How can a binder fit a surface that mixes oily side chains with charged ones? Covering the oily groups releases water and is generally favorable, but covering a charge is costly unless something replaces the water it loses. This site on a histidinol-phosphatase from Lachnospiraceae poses that problem across helices and loops, and the binder is a nanobody (VHH) of 121 residues. Every structure here is computed, and each verdict comes from a prediction about the interface rather than a measurement of affinity.

Target sequence: MLANYHTHTIRCKHAAGSEREYIEAAIKKGYKILGFSDHVPQPYPEGFVSGIRMDMSELEDYTSTLVSLREEYKDKIQILIGYEVEYSHRFFDRLMDELRKFPLDYMILGQHFAPNEVDGFYVGAPTNDEDKLKAYVDLAIEGMETGLFTYLCHPDLMNYTGDEEKYLKHMRRIVEASIELDFPLELNVYGFIDGRHYPSDRFFKMASEMGAKFVIGCDAHDPRVLINPEDVPEFNEFLKRNKIEYGDNIVDIIRP

Starting nanobody: EVQLVESGGGVVQPGGSLRLSCAASGFPINKYRMSWVRQAPGKGPEWVSWILARGGLTFYADSVKGRFTISRDNSKNTLYLQMNSLRPEDTALYYCARDLRDGFRFYIEYSSQGTLVTVSS

Structure prediction before any mutation:
């Protein structure tokens, strides 16, 4: 595996390790490309403080730190500067106005809330509510359709515990959009090794049978999560049984 | 029935070592994120070490990194915490837990009752 585009920093308040430590770990693993994609700060209303993302005032320091490291390591690894971004009707346009003030190579779509973190629900919480399942799928597809994102993070984060047929009916719409838009779907390494409900056989079996494109994202919140699938035999078996090949893991970057 | 039973606590001098054990019943320990949590008198819980379900990755709070080692033995369905170079500030009730993820945070789904570790001269 030569590339990873899903890497956090300590700024998200739930990761460890310096940017330099992630870069050194990636070089040791033989990566040619490392993308930083921390949880984007959001222009939330006064009085709302997210526990999982940096503050908007940190954007300049985030980008300048990574630009400096990109120059320092230019002969060893390509460093991309980006974010894991929630799409939302309420905040997206103002967010893009702020992000364009600074260096930005790419964004990956990480839909953790519907309709957003302020007004909505966490999609990874167990639920048998089909309306929540549909709301997630609708919002994810809308984000994909902006044309501003490189790929969809942990597409099966939605933790629907109701009827499997209803799950597949709605989630198939994400796979259809992925194929139509040539939009890769992420296999999330951290979710797998942490023992989470994603990545799941029910989603990735369907997506693979339909002919979707895949990317492996480490979702690294610790430098040691920058791995190759062969470092975790159970993850390699997951890929095999779902007929997923990771190749060099290099994808076409969409510049927002 | 899920049960977690810990043992191995006691009184030790600064610089000493202890090994805590946590026997699990009612579930296979290698299918879940497992942790050691400590609570000093009058303080809230502190996650000091955890191990992911797969891949063998282990994590430590900064206060114990380099001194404590978490491990598990799947054949005995038992979680361990090796505590070396113990300090008076390590004095606490120690218990093991099976963690539950809710949102971006972890909560204790099941826990043992705890074993007291006292570090004093």
């Amino acid at each position: 595996m030569l590339a990873n585009y899903h890497t956090h920093t300590i700024r998200c308040k739930h990761a460890a390790g310096s940017e330099r430590e992630y870069i050194e770990a990636a070089i040791k693993k033989g990566y040619k490309i490392l993308g930083f994609s921390d949880h984007v700060p959001q222009p939330y209303p006064e009085g709302f403080v997210s526990g999982i993302r940096m503050d908007m005032s940190e954007l300049e320091d985030y980008t300048s730190t990574l630009v400096s490291l990109r120059e320092e390591y230019k002969d060893k690894i390509q460093i991309l500067i980006g974010y894991e971004v929630e799409y939302s009707h309420r905040f997206f346009d103002r967010l893009m106005d702020e992000l364009r003030k600074f260096p930005l190579d790419y964004m990956i779509l990480g839909q953790h809330f519907a309709p957003n973190e302020v007004d909505g629900f966490y999609v990874g919480a167990p639920t048998n509510d089909e309306d929540k399942l549909k709301a997630y799928v609708d919002l994810a597809i809308e984000g994909m359709e902006t044309g501003l994102f490189t790929y969809l993070c942990h597409p099966d984060l939605m933790n629907y515990t109701g009827d499997e047929e209803k799950y597949l009916k709605h989630m198939r719409r994400i796979v259809e959009a992925s194929i139509e838009l040539d939009f890769p779907l992420e296999l999330n390494v951290y979710g797998f090794i942490d023992g989470r409900h994603y990545p799941s056989d029910r989603f990735f079996k369907m997506a693979s049978e339909m002919g979707a494109k895949f990317v492996i994202g480490c979702d690294a919140h610790d430098p040691r999560v920058l791995i190759n699938p062969e470092d975790v035999p159970e993850f390699n078996e997951f890929l095999k049984r779902n007929k997923i090949e990771y190749g060099d893991n290099i994808v076409d970057i969409i510049r927002p | 029935e899920v049960q977690l039973v810990e043992s191995g606590g006691g009184v030790v001098q600064p610089g000493g070592s202890l090994r805590l054990s946590c026997a699990a019943s009612g579930f296979p320990i290698n299918k879940y994120r497992m942790s050691w949590v400590r609570q000093a008198p009058g303080k809230g819980p502190e996650w000091v070490s955890w191990i992911l379900a797969r891949g063998g990755l282990t994590f430590y709070a900064d206060s114990v990194k380099g001194r404590f080692t978490i491990s598990r033995d799947n054949s005995k369905n038992t979680l361990y915490l090796q505590m070396n170079s113990l300090r008076p500030e390590d004095t606490a009730l120690y218990y093991c837990a099976r963690d539950l993820r809710d949102g971006f945070r972890f909560y204790i789904e099941y826990s043992s009752q705890g074993t007291l570790v006292t570090v004093s001269s």

Residues are numbered sequentially along each chain, without an antibody numbering scheme. All replacements are in the binder. Each mutant is built from and compared with the best design so far, called the reference.

Q: The starting nanobody has no reliable placement on the target, so the contacts of its Arg105 are unknown. Does Arg105Met compromise predicted recognition?

A: No, predicted recognition improves greatly, and this mutant becomes the reference. The binder takes a definite position, with Met105 lying against target Tyr122 and Ala125. An aromatic ring and a methyl group probably suit a flexible, nonpolar side chain better than a charged one.

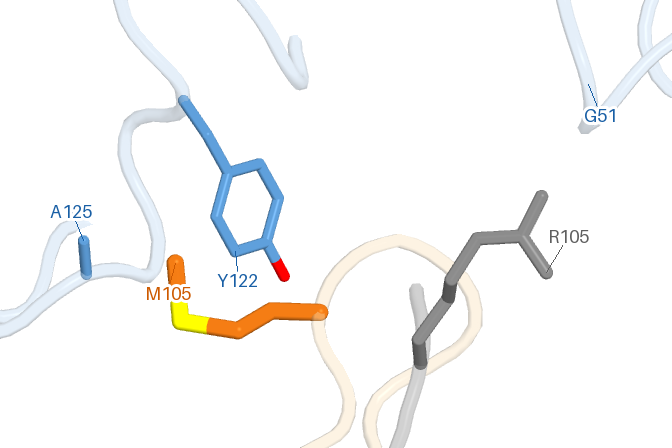
Arg105Met near target Gly51, Tyr122 and Ala125, with the old side chain gray, the new one orange and target residues blue. Each close-up shows one of several predicted models, with close polar atoms joined by dashes; the text goes by what most predictions agree on, which may be fewer bonds.

Q: Binder Leu57 rests on target Arg224, and binder Phe104 sits among target His39, Ile52, His112, Phe113 and Tyr122. Can you tell me whether Leu57Val + Phe104Tyr improves or worsens modelled binding?

A: It worsens it sharply in the model, and the reference stays. No dependable complex emerges. Valine has less reach than leucine, and tyrosine may bring a hydroxyl into a pocket that cannot accommodate it, but either replacement could be responsible.

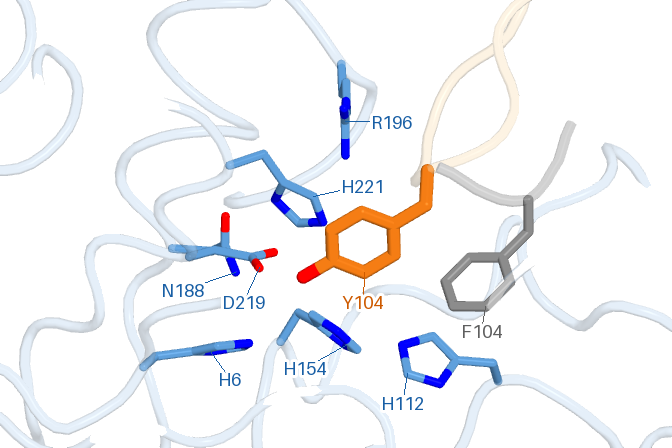
Phe104Tyr overlaid on the reference's pose, with target residues including His112, His154, Arg196 and Asp219.

Q: Binder Gly103 only grazes target His14, Ile52 and Arg196. Would dropping Gly103Lys from the panel mean missing a better predicted binder?

A: No, drop it; predicted binding declines steeply, and the binder's position becomes uncertain. Lysine may not fit here, or the loop may need a backbone bend that glycine makes more easily.

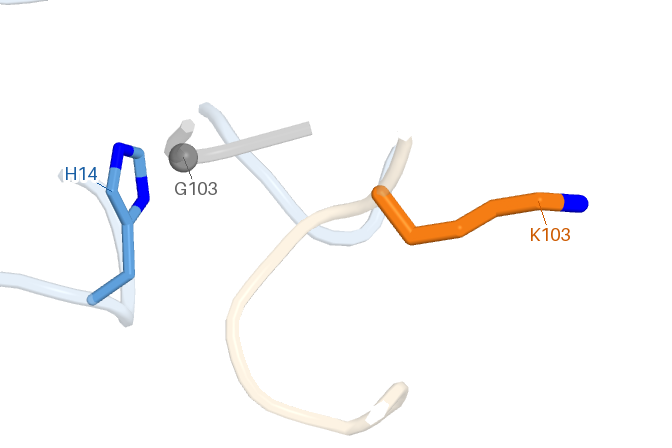
Gly103Lys overlaid on the reference's pose, beside target His14.

Q: The backbone of binder Thr58 forms a hydrogen bond to target Arg224. Is Thr58Asp expected to render the binder less effective?

A: No, it is predicted to be about equally effective, and the reference keeps Thr58. Asp58 makes the same backbone bond, which likely explains why the side chain matters little. A negative charge near an arginine does not guarantee a salt bridge.

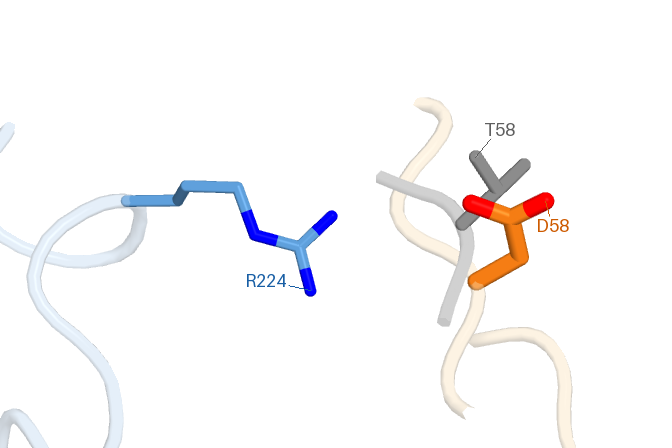
Thr58Asp beside target Arg224.

Q: Binder Arg54 lies against target Phe192 and Ile193, hydrogen bonding to the backbone of the first and sharing a backbone-to-backbone bond with the second. Binder Phe104 occupies the pocket around target Ile52 and Phe113. Does Arg54Tyr + Phe104Trp compromise predicted recognition?

A: No, predicted recognition improves, and both replacements enter the reference. Tyr54 loses the hydrogen bond to target Phe192, keeps the other contacts and also reaches target Glu234. Trp104 presses on target Ile52 and Phe113. Broad rings may cover these nonpolar patches well, although this pair alone cannot show which replacement helps.

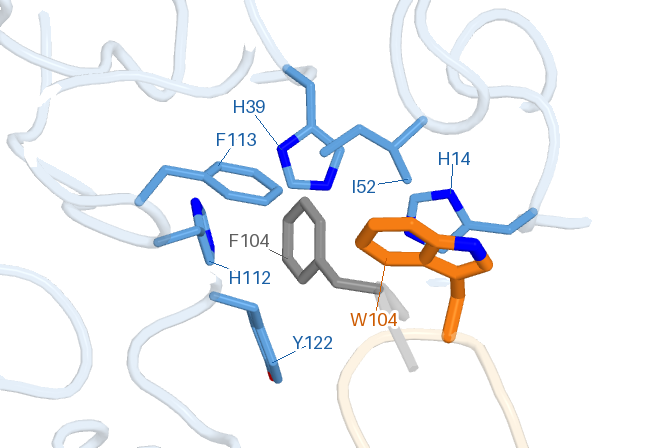
Phe104Trp among target His14, His39, Ile52, His112, Phe113 and Tyr122.

Q: Binder Tyr54 now covers target Phe192, Ile193 and Glu234, while binder Arg101 brushes target His14, Asp194 and Arg196. Can you tell me whether Tyr54Arg + Arg101His improves or worsens predicted binding?

A: Predicted binding is much worse, so neither is kept. The model cannot place the binder with confidence. Losing the ring at 54 is a plausible cause, but the shorter histidine at 101 may also contribute.

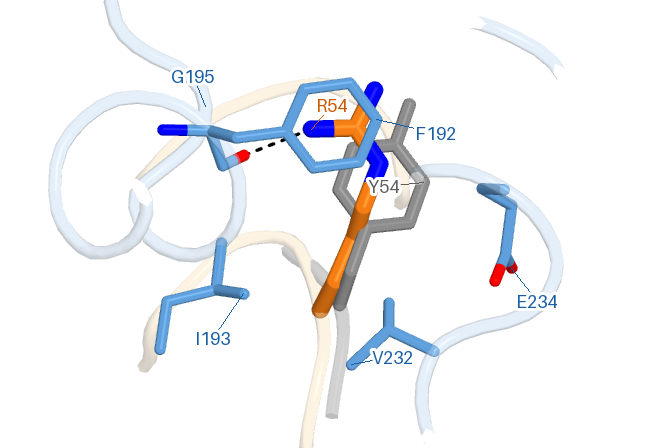
Tyr54Arg with target Phe192, Ile193, Gly195, Val232 and Glu234.

Q: Binder Arg33 forms a salt bridge with target Asp194, and binder Leu52 nestles against target Tyr190, Ile193 and Asp194. Would dropping Arg33Ile + Leu52Val mean missing a better predicted binder?

A: No, drop it; computed binding falls a long way, and no trustworthy arrangement remains. Isoleucine cannot pair with a carboxylate, and valine fills less space than leucine, so both may weaken the hold around target Asp194.

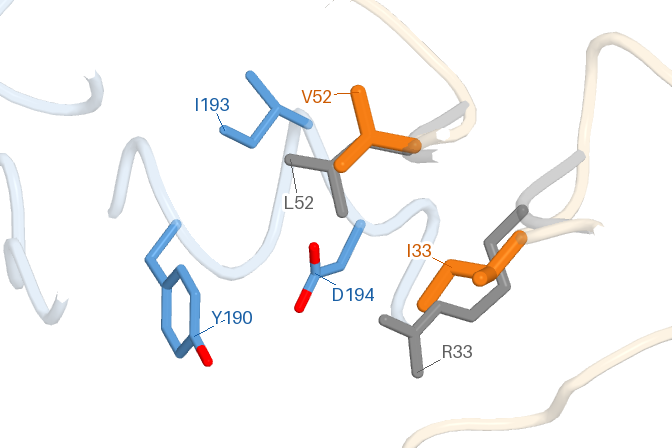
Arg33Ile + Leu52Val beside target Tyr190, Ile193 and Asp194.

Q: With binder Leu52 still against target Tyr190, Ile193 and Asp194, is Leu52Tyr expected to render the binder less effective?

A: Yes, it is predicted to be far less effective, and leucine stays. The mutant has no reliable docking position. A long, rigid ring is probably the wrong shape for the space that the branched leucine occupies.

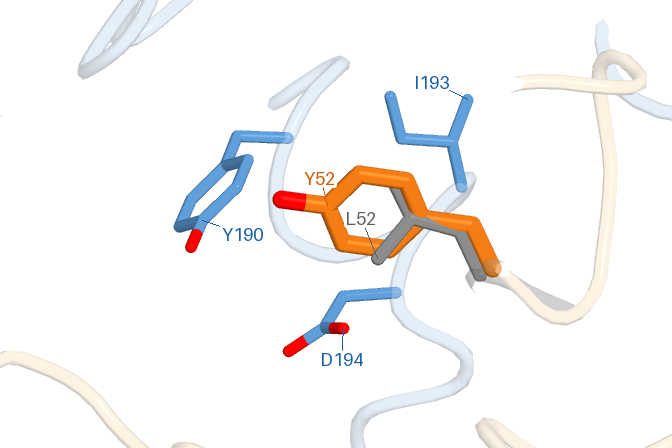
Leu52Tyr beside target Tyr190, Ile193 and Asp194.

Q: Binder Leu52 and Tyr54 share target Ile193, with the first also touching target Tyr190 and Asp194 and the second target Phe192 and Glu234. Does Leu52Phe + Tyr54Phe compromise predicted recognition?

A: Yes, predicted recognition is compromised, and the reference is unchanged. Both phenylalanines keep their predecessors' partners, so the contacts do not explain the decline. Extra bulk at 52 or the missing hydroxyl at 54 could be the cause.

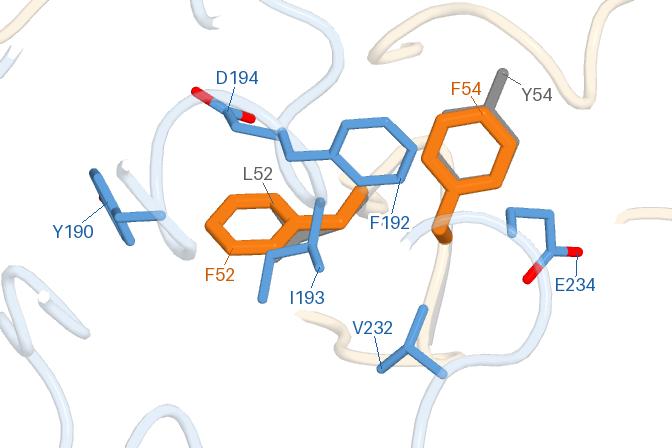
Leu52Phe + Tyr54Phe with target residues including Tyr190, Phe192, Ile193 and Glu234.

Q: Binder Leu57 leans on target Arg224, and binder Leu52 on target Tyr190, Ile193 and Asp194. Can you tell me whether Leu52Tyr + Leu57Phe improves or worsens modelled binding?

A: Modelled binding worsens greatly, and the pair is set aside. Tyr52 retains the same neighbors, and Phe57 touches target Ile193 as well as Arg224, so no lost contact accounts for the result. Tyrosine at 52 is the likelier culprit because it also fares badly alone.

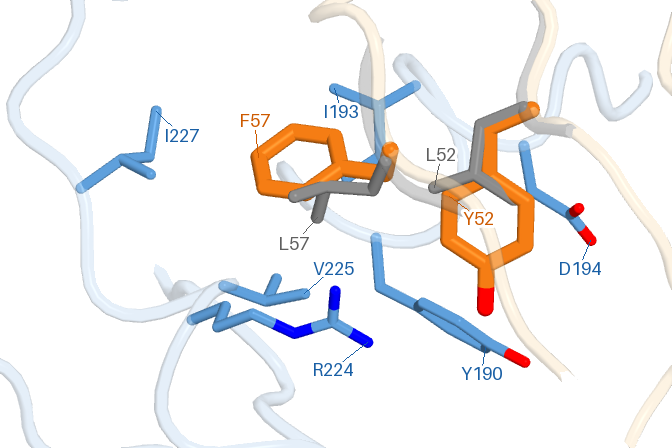
Leu52Tyr + Leu57Phe with target residues including Tyr190, Ile193, Asp194 and Arg224.

Q: Binder Tyr54 meets target Phe192, Ile193 and Glu234, and binder Trp104 meets target Ile52 and Phe113. Would dropping Tyr54Trp + Trp104Tyr mean missing a better predicted binder?

A: No, drop it; predicted binding is far poorer. Each new ring touches the same residues as the old one, and the backbone bond to target Ile193 survives, leaving the loss unexplained by contacts. One or both sites seem sensitive to ring size or polarity.

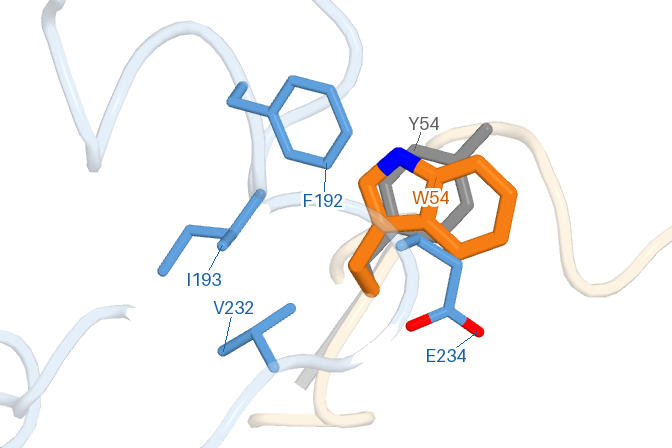
Tyr54Trp with target Phe192, Ile193, Val232 and Glu234.

Q: Binder Leu52 spans target Tyr190, Ile193 and Asp194. Is Leu52Val alone expected to render the binder less effective?

A: Yes, it is less effective in the prediction and is not kept. Val52 still touches target Asp194 but loses Tyr190 and Ile193, probably because it is too short. The decline is milder than with Arg33Ile + Leu52Val, suggesting that losing Arg33 adds to that pair's cost.

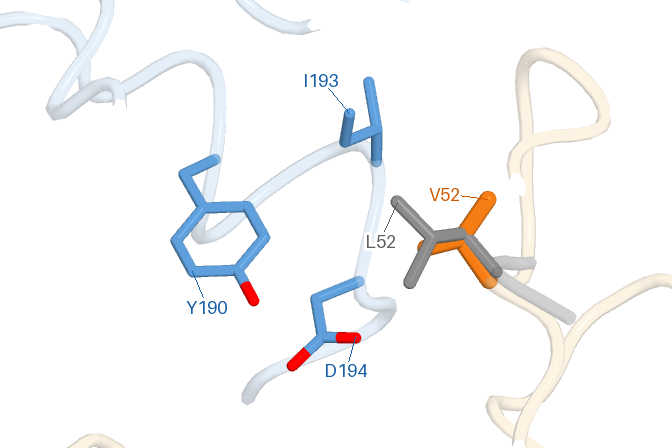
Leu52Val beside target Tyr190, Ile193 and Asp194.

Q: At the same spot, where binder Leu52 meets target Tyr190, Ile193 and Asp194, does Leu52Trp compromise predicted recognition?

A: Yes, predicted recognition is severely compromised, and leucine remains. The model finds no convincing complex. With valine apparently too small and both tyrosine and tryptophan too bulky, this position seems to have a narrow tolerance for size.

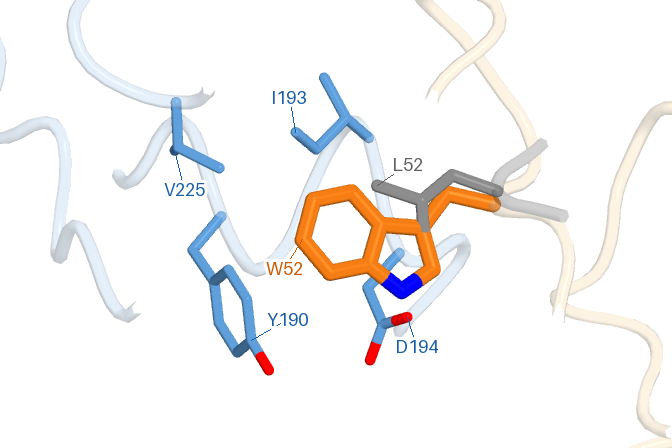
Leu52Trp beside target Tyr190, Ile193, Asp194 and Val225.

Q: Binder Tyr54 lies across target Phe192, Ile193 and Glu234. Can you tell me whether Tyr54Arg alone improves or worsens computed binding?

A: Computed binding worsens by a wide margin, so tyrosine stays. Arg54 keeps the backbone bond and the contacts with target Phe192 and Ile193, but loses Glu234 despite its opposite charge. Tyr54 therefore matters in its own right when Trp104 is present, perhaps because a ring covers this patch better than a flexible chain.

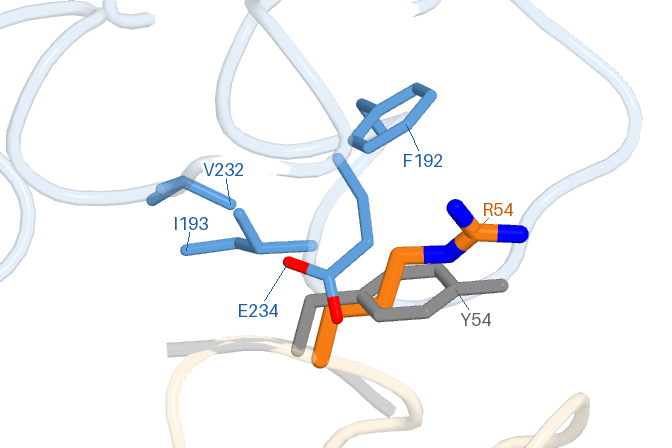
Tyr54Arg with target Phe192, Ile193, Val232 and Glu234.

Q: Binder Arg33 pairs with the negative charge of target Asp194. Would dropping Arg33Gln mean missing a better predicted binder?

A: No, drop it; expected binding declines drastically, and the binder has no settled placement. Glutamine can form hydrogen bonds but is shorter and neutral. Polarity alone is apparently no substitute for the salt bridge.

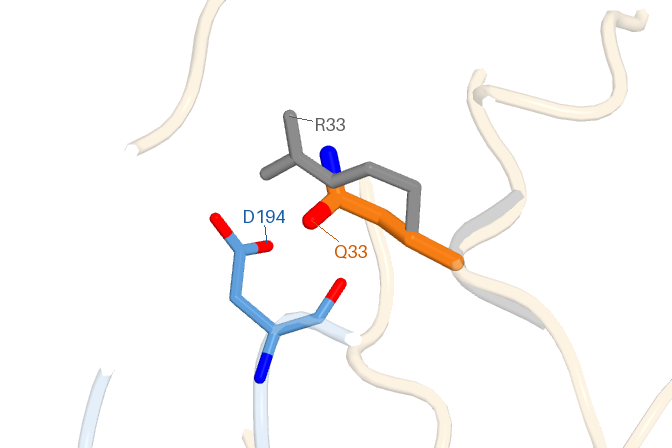
Arg33Gln overlaid on the reference's pose, beside target Asp194.

Q: Binder Leu100 makes only glancing contact with target Gly195. Is Leu100Tyr expected to render the binder less effective?

A: No, it is predicted to be more effective, and it becomes the reference. Tyr100 lies against target Arg196. Aromatic rings associate well with arginine's flat, positively charged end and its hydrocarbon stem, which may explain the gain.

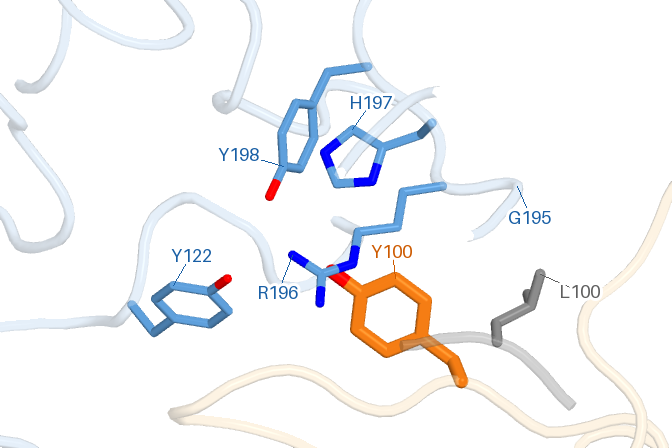
Leu100Tyr with target Tyr122, Gly195, Arg196, His197 and Tyr198.

Q: Binder Gly55 just reaches target Val232. Does Gly55Arg compromise predicted recognition?

A: Yes, predicted recognition suffers heavily, and glycine is retained. The complex is too uncertain for contacts to be assigned. Arginine may crowd the neighboring target loop or strain a binder turn that depends on glycine.

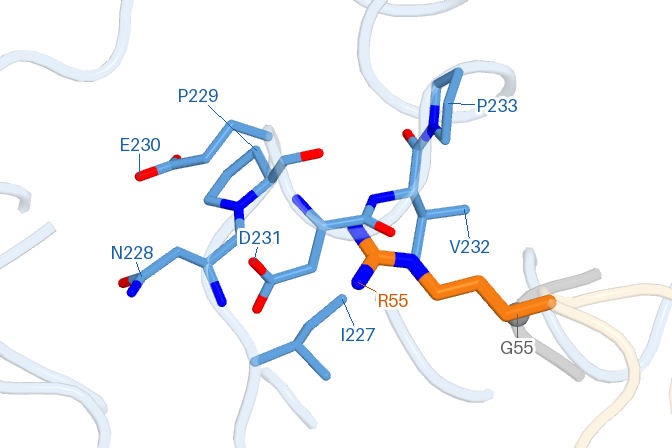
Gly55Arg overlaid on the reference's pose, beside target residues Ile227 through Pro233.

The best design overall carries Arg54Tyr + Leu100Tyr + Phe104Trp + Arg105Met. It is predicted to bind far better than the start, and its interface is modelled with confidence.

Final nanobody: EVQLVESGGGVVQPGGSLRLSCAASGFPINKYRMSWVRQAPGKGPEWVSWILAYGGLTFYADSVKGRFTISRDNSKNTLYLQMNSLRPEDTALYYCARDYRDGWMFYIEYSSQGTLVTVSS

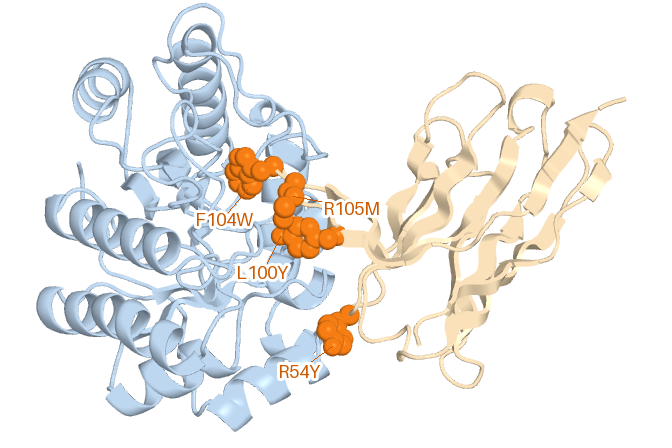
The whole final complex, with the target pale blue, the binder pale orange and the side chains that differ from the start as orange spheres.

The predictions favor a binder that holds two parts of this target. At the helix bearing target Phe192, Ile193 and Asp194, they favor binder Arg33 for a salt bridge, a medium-sized leucine at 52 and tyrosine at 54. The backbones of binder Ala53 and Tyr54 hydrogen bond to that of target Ile193. Alongside, binder Leu57 and the backbone of Thr58 engage target Arg224, and binder Phe59 rests on target Asp222. Binder position 58 accepts aspartate about as well as threonine.

At the target's loops, the predictions favor aromatic and nonpolar side chains: binder Tyr100 against target Arg196, and binder Met105 against target Tyr122, Ala125 and Pro126. In the final model, binder Trp104 sits among target His39, Ile52, His112, Phe113 and Tyr122, although it is never compared with phenylalanine in isolation. Hydrogen bonds from the backbone of binder Arg101 to target Arg196, and from binder Asp102 to target Tyr122, complete this patch.

In the binder, the predictions disfavor removing the charge at 33, shrinking Leu52 or giving it a large ring, placing arginine at 54 or 105, and putting long, positively charged side chains in place of Gly55 or Gly103. Tyrosine at 104 also deserves caution, though it appears only in paired replacements.